# Editing a helical minibinder against a fungal thioesterase domain protein

The starting design is a 66-residue minibinder with two helices, set against a thioesterase domain-containing protein from Leotiomycetes.

Target: MPASQPPDDLVHFRAIPWCAELLSSPEYVLTSTFSRHPKPRNEDSLFAHTLNSAHTIPHIQSLYRRPTPPETFVSELLTLVTLSTGLNGGPDALHGGIIATLMDDVKGLLLTVNTTDAGEPLSASAVTARMEVRFERRVPTPGTYVVGARCTRREGRKIWLEGWIMDGEGRRCASSESLWVFVKARL

Starting binder: MMTKEELIIELRIIQRIFNLFLRIEIKRIKKSKKTGKAKKYIKLLKEREELYIENMAEALRRYLSK

Predicted structure:
Amino acid sequence: MPASQPPDDLVHFRAIPWCAELLSSPEYVLTSTFSRHPKPRNEDSLFAHTLNSAHTIPHIQSLYRRPTPPETFVSELLTLVTLSTGLNGGPDALHGGIIATLMDDVKGLLLTVNTTDAGEPLSASAVTARMEVRFERRVPTPGTYVVGARCTRREGRKIWLEGWIMDGEGRRCASSESLWVFVKARL
Amino acid sequence: MMTKEELIIELRIIQRIFNLFLRIEIKRIKKSKKTGKAKKYIKLLKEREELYIENMAEALRRYLSK
């Protein structure tokens, strides 16, 4: 828990008009941001502890796109983030490594909300094999952004994911493509 | 307008995600017995139950509305 307790994440984002619009969209369902949950053996400590402060990422909220029936696989997840200046690379701008980290986290969250028949999150048995990042616009800080991930292809032990960061005006600030590989094939 | 099949699928996804949350919290509860932070974990559990209930209620409201 941060030393100072910020407002509830939903209260915070609902006070921002473009975030409130996204949160009320019938296409999306609110969900837990599982990387914010402390876990044994320091799993997810980066987002649950290190980047969980007023000076880093004070607010975060995830939502997934409703699959089109009969599909049950969630192919898209969005995370709203408010980013503070403790994440800066250059003056008043988000560090490029954090840009990559945010998109990698949301790709992991997307895999997390999808489980095997045994109830294991897909993220538990897969690792990032490759990640390409395009830095397309500066990401000023402090600021509020949406980070998205979408599964574009699943084949055998491989999952291809794309990611993006968009601002409140719908402008893409960064994009990413990743290949994730399952250590055990359980799909 | 939401169909019955769409409602069932949405409820299954919501339940799947809540079951994941429960698995995580059971592991934390076992470890936390040594730390004495029960109040923090009860608060977190209540917050996640509320989200699950709200998602279920919203799915039902969408199914029952025109």

Every structure and outcome here comes from computational prediction, and none has been measured.

Helix 1 supplies most of the interface. Its early turns lie against the target's proline-rich loop from R66 to T72, its middle rests on target F34, Y64 and V113, and its far end reaches target P38 and K39. Helix 2 follows the target's V29 to S32 stretch. Each mutant is made from, and compared with, the best design so far, called the incumbent.

## N55M

The complex with the binder bearing N55M is likely far looser than with the incumbent. N55, on helix 2, touches target V29 and hydrogen bonds to the backbone of target L30. Methionine has no amide to make that bond, which may explain the loss, though the mutant yields no reliable pose to inspect. N55 stays.

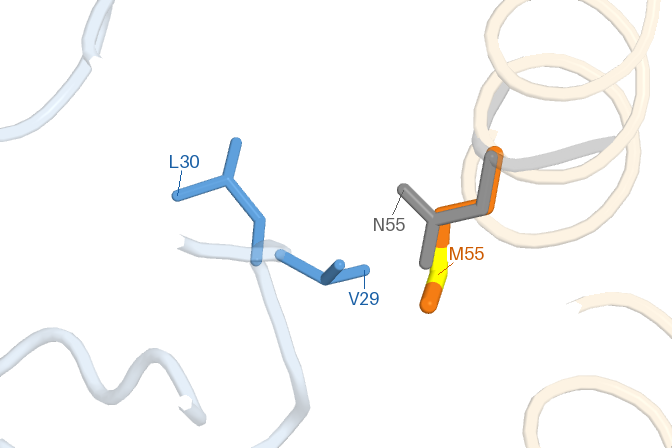
N55M beside target V29 and L30, with the old side chain in gray, the new one in orange and target residues in blue. The close-ups each come from a single predicted structure, whose polar contacts are dashed; only those that persist from model to model count as bonds in the text.

## R28M

Versus the incumbent, R28M is predicted to bind better. At the far end of helix 1, arginine touches target P38 and hydrogen bonds to its backbone. Methionine gives up the bond but lies along target P38, K39 and P40. A flexible, nonpolar chain plausibly suits the proline rings, and it removes a positive charge near the target's lysine. Elsewhere, binder I9, I13 and F21 gain contacts, while I17 loses target F34. R28M is carried forward.

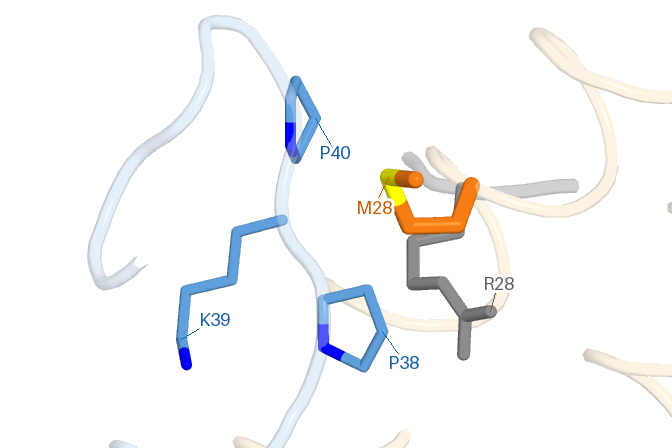
R28M with target P38, K39 and P40.

## E10D

Against the incumbent, E10D is predicted to leave the design a better binder. Both acids form a salt bridge from helix 1 to target R66, and the aspartate also nestles against that arginine. The shorter side chain may hold the pair with less freedom to move. The difference in contacts is subtle, however, and binder I9 loses target P70. E10D joins R28M in the incumbent.

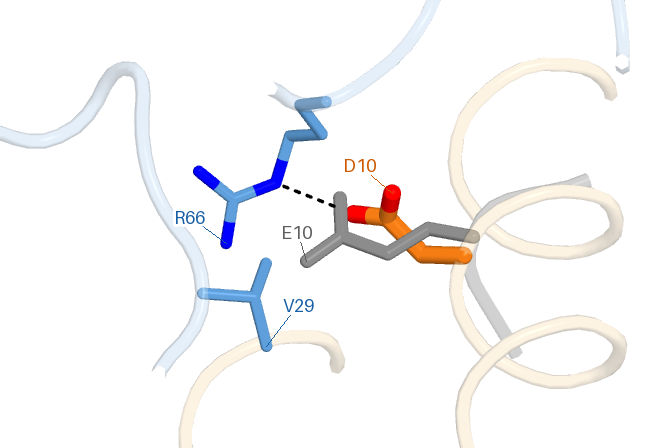
E10D with target V29 and R66.

## I17H

For I17H, the predicted binding verdict is strongly unfavorable. I17 sits midway along helix 1, against target Y64 and V113. Histidine keeps both and adds hydrogen bonds to target T31 and the backbone of V113, while binder R62 loses its contact with target R66. The new bonds probably fail to repay the cost of taking a polar ring out of water and into a greasy patch. I17 stays.

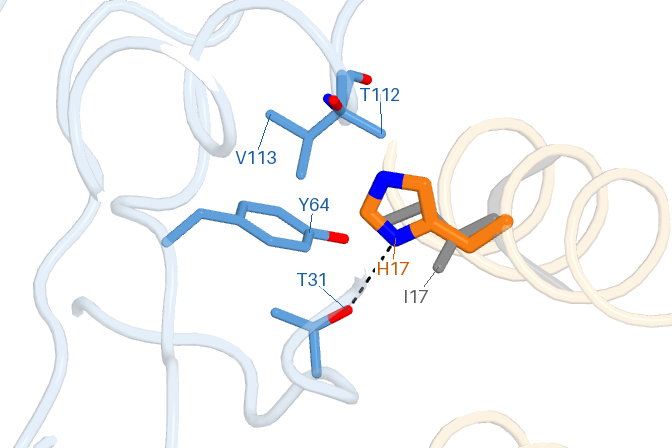
I17H with target T31, Y64, T112 and V113.

## D10V

In terms of predicted binding, D10V makes the binder far inferior to the incumbent. Valine cannot form aspartate's salt bridge with target R66, and the model finds no convincing placement for the mutant. The negative charge seems important here, although valine's modest helix propensity could also contribute. D10 is kept.

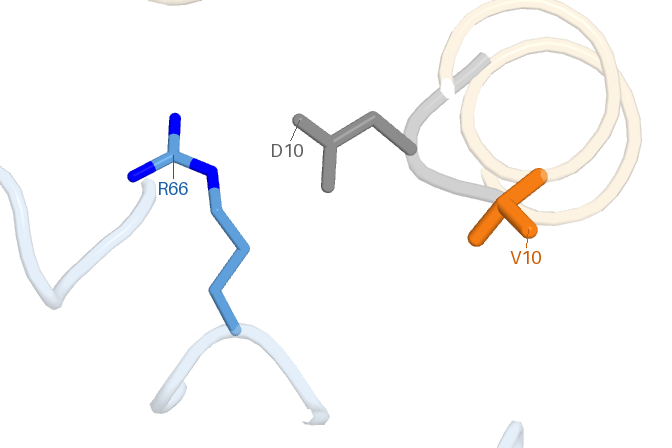
D10V, laid onto the earlier design's pose, with target R66.

## E6L

Modeling suggests that with E6L the binder loses much of its affinity for the target. Near the start of helix 1, glutamate and leucine both rest on target P69. Farther away, binder F21 gains target T33 and E25 loses its packing against target H37. These shifts hardly explain so large a drop. Perhaps a branched, nonpolar side chain is a poor match for this edge of the interface. E6 stays.

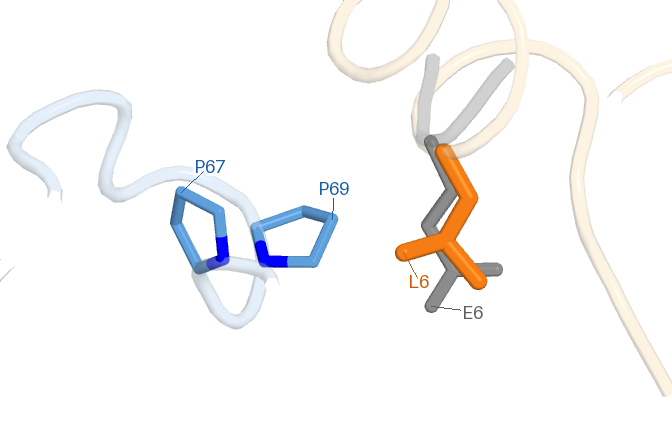
E6L with target P67 and P69.

## E6Q

The complex with the binder bearing E6Q is likely about as tight as with the incumbent. Glutamine keeps glutamate's contact with target P69, reaches target R66 and hydrogen bonds to the backbone of target P67. Read alongside leucine, this suggests that position 6 needs polarity more than charge. The added contacts bring no clear predicted gain, so E6 remains.

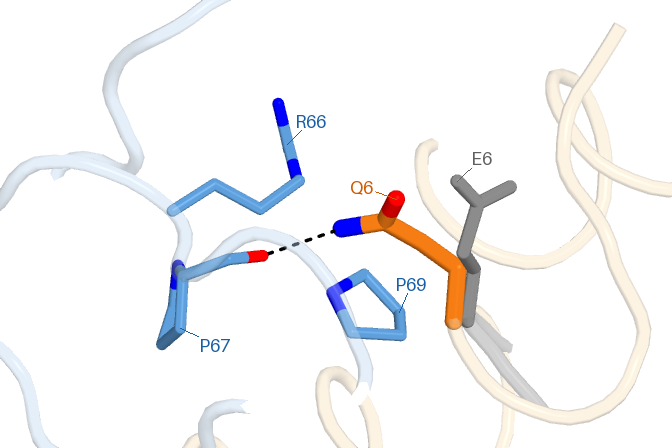
E6Q with target R66, P67 and P69.

## R62W

Versus the incumbent, R62W is predicted to bind far worse. R62, late in helix 2, lies against target R66, an apparently awkward pairing of positive charges. Tryptophan removes that pairing and settles on target P26 instead. Meanwhile, binder E25 loses its hold on target H37, and R48 loses its hydrogen bond to target S32. The bulky ring may shift the binder enough to disturb these distant contacts. R62 stays.

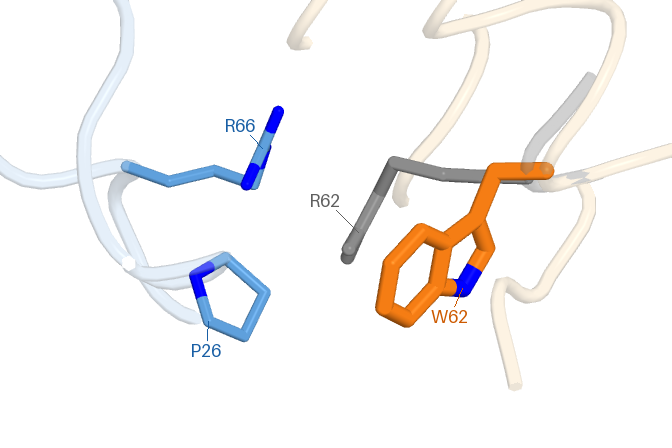
R62W with target P26 and R66.

## N55F

Against the incumbent, N55F is predicted to leave the design a much poorer binder. Phenylalanine spreads over target L30, T31 and S32, but gives up asparagine's contact with V29 and its bond to the L30 backbone. Helix 1 contacts also rearrange, with binder I13 losing target V74 and I17 losing target Y64. Methionine and phenylalanine are both larger than asparagine and lack its amide, so this site probably wants a compact hydrogen-bonding group. N55 is retained.

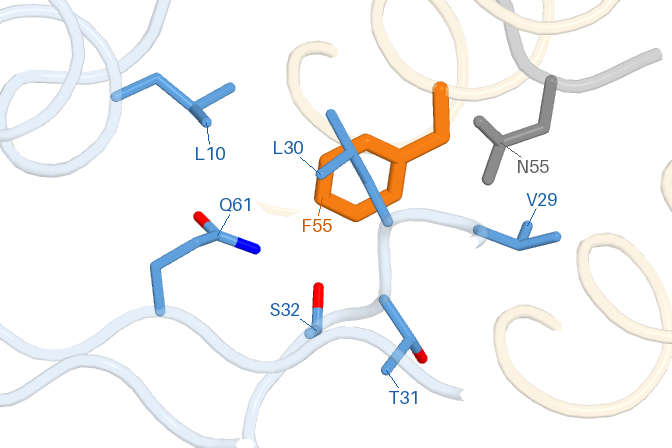
N55F with target L10, V29, L30, T31, S32 and Q61.

## E5G

For E5G, the predicted binding verdict is unfavorable. In the incumbent, E5 leans on target P69 from the start of helix 1, whereas glycine only grazes it. Losing the side chain likely costs packing, and glycine's flexibility may loosen the helix as well. E5 stays.

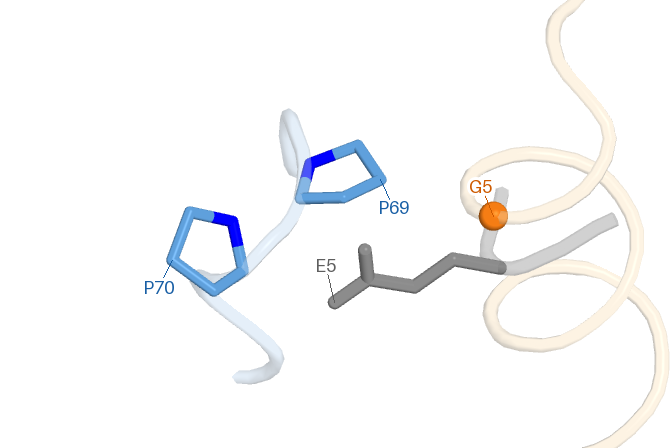
E5G with target P69 and P70.

## I9Q

In terms of predicted binding, I9Q puts the binder on par with the incumbent. Isoleucine, on helix 1, contacts target P69 and T72. Glutamine preserves both and adds hydrogen bonds to the backbone of target P67 and E71. Elsewhere, binder R62 trades target R66 for a backbone bond to P26, and packing around target H37 thins. The loop seems to accept either kind of side chain, with gains and losses roughly cancelling. I9 is kept.

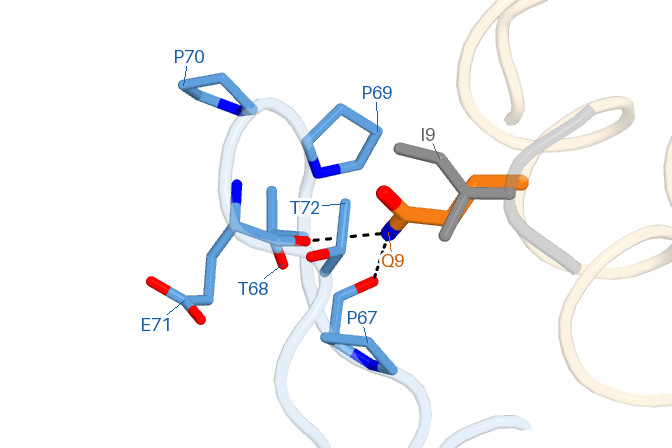
I9Q with the target loop from P67 to T72.

## L20N

Modeling suggests that with L20N the binder loses affinity for the target. Leucine, in the middle of helix 1, bridges target F34 and P121. Asparagine retains only P121, and binder E25 and L44 also stop packing against target H37. A small polar amide is presumably a poor substitute for leucine between these nonpolar rings. L20 stays.

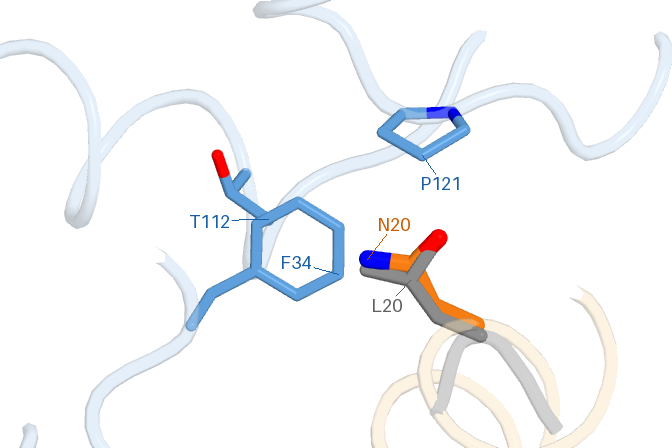
L20N with target F34, T112 and P121.

## R48E

The complex with the binder bearing R48E is likely tighter than with the incumbent. On helix 2, arginine touches and hydrogen bonds to target S32. Glutamate keeps a hydrogen bond to that serine and packs against target H37, as binder E25 and L44 give up their packing there. Binder L20 also moves from target F34 to T112. A negative charge may be more welcome near a target loop carrying H37, K39 and R41, although no new salt bridge appears. R48E is carried forward.

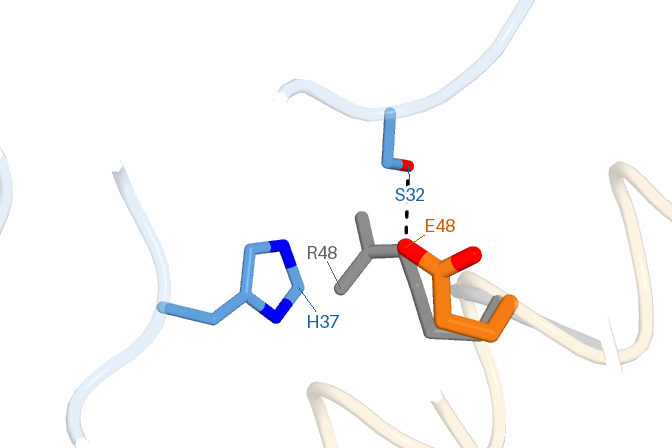
R48E with target S32 and H37.

## E6Q on the R48E background

Versus the updated incumbent, E6Q is predicted to bind about equally well. Glutamine again keeps target P69 while adding contact with R66 and a bond to the P67 backbone. The repeat supports the idea that acid and amide are interchangeable here. E6 remains.

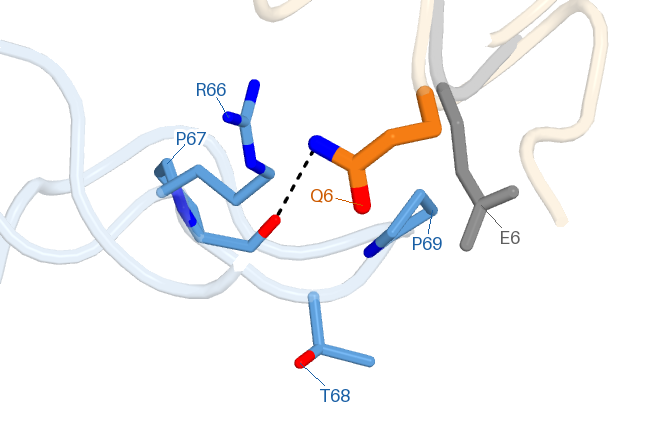
E6Q with target R66, P67, T68 and P69.

## I17H on the R48E background

Against the incumbent, I17H is predicted to leave the design a poorer binder. Histidine hydrogen bonds to target T31 and keeps V113, but this time loses isoleucine's contact with Y64. Binder I13 also loses target V74, and R23 loses its bond to the backbone of target G119. The penalty is smaller than before, yet both backgrounds point to a preference for nonpolar packing. I17 stays.

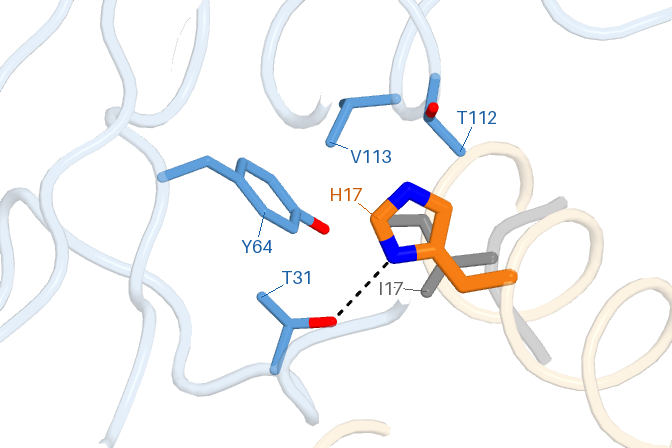
I17H with target T31, Y64, T112 and V113.

## The final design

The best design overall is E10D/R28M/R48E. It is predicted to bind far better than the start, with a confidently modelled interface.

Final binder: MMTKEELIIDLRIIQRIFNLFLRIEIKMIKKSKKTGKAKKYIKLLKEEEELYIENMAEALRRYLSK

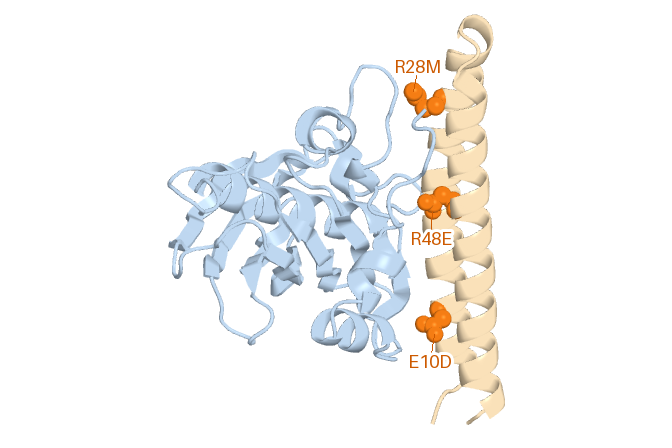
The whole final complex, with the target in pale blue, the binder in pale orange and the side chains that differ from the start as orange spheres.

## What this target wants

The predictions favor a nonpolar center on helix 1, with binder I17 against target Y64 and V113, and L20 against target T112 and P121. Binder I13, F21 and I24 extend that surface, though they were not varied. At the far end, methionine at binder position 28 suits the target's P38 to P40 loop.

Around this center, the models favor specific polar partners on the binder: an acid at 10, preferably aspartate, for target R66; glutamate at 48 for target S32 and H37; and asparagine at 55 for the backbone of target L30. Near target P69 there is some latitude, with glutamate or glutamine at binder position 6 and isoleucine or glutamine at 9.

The binder changes they disfavor are histidine at 17, asparagine at 20, glycine at 5, tryptophan at 62, and hydrophobic replacements at 6, 10 or 55. Extra hydrogen bonds alone do not ensure better predicted binding, since each side chain must also suit the surface beneath it.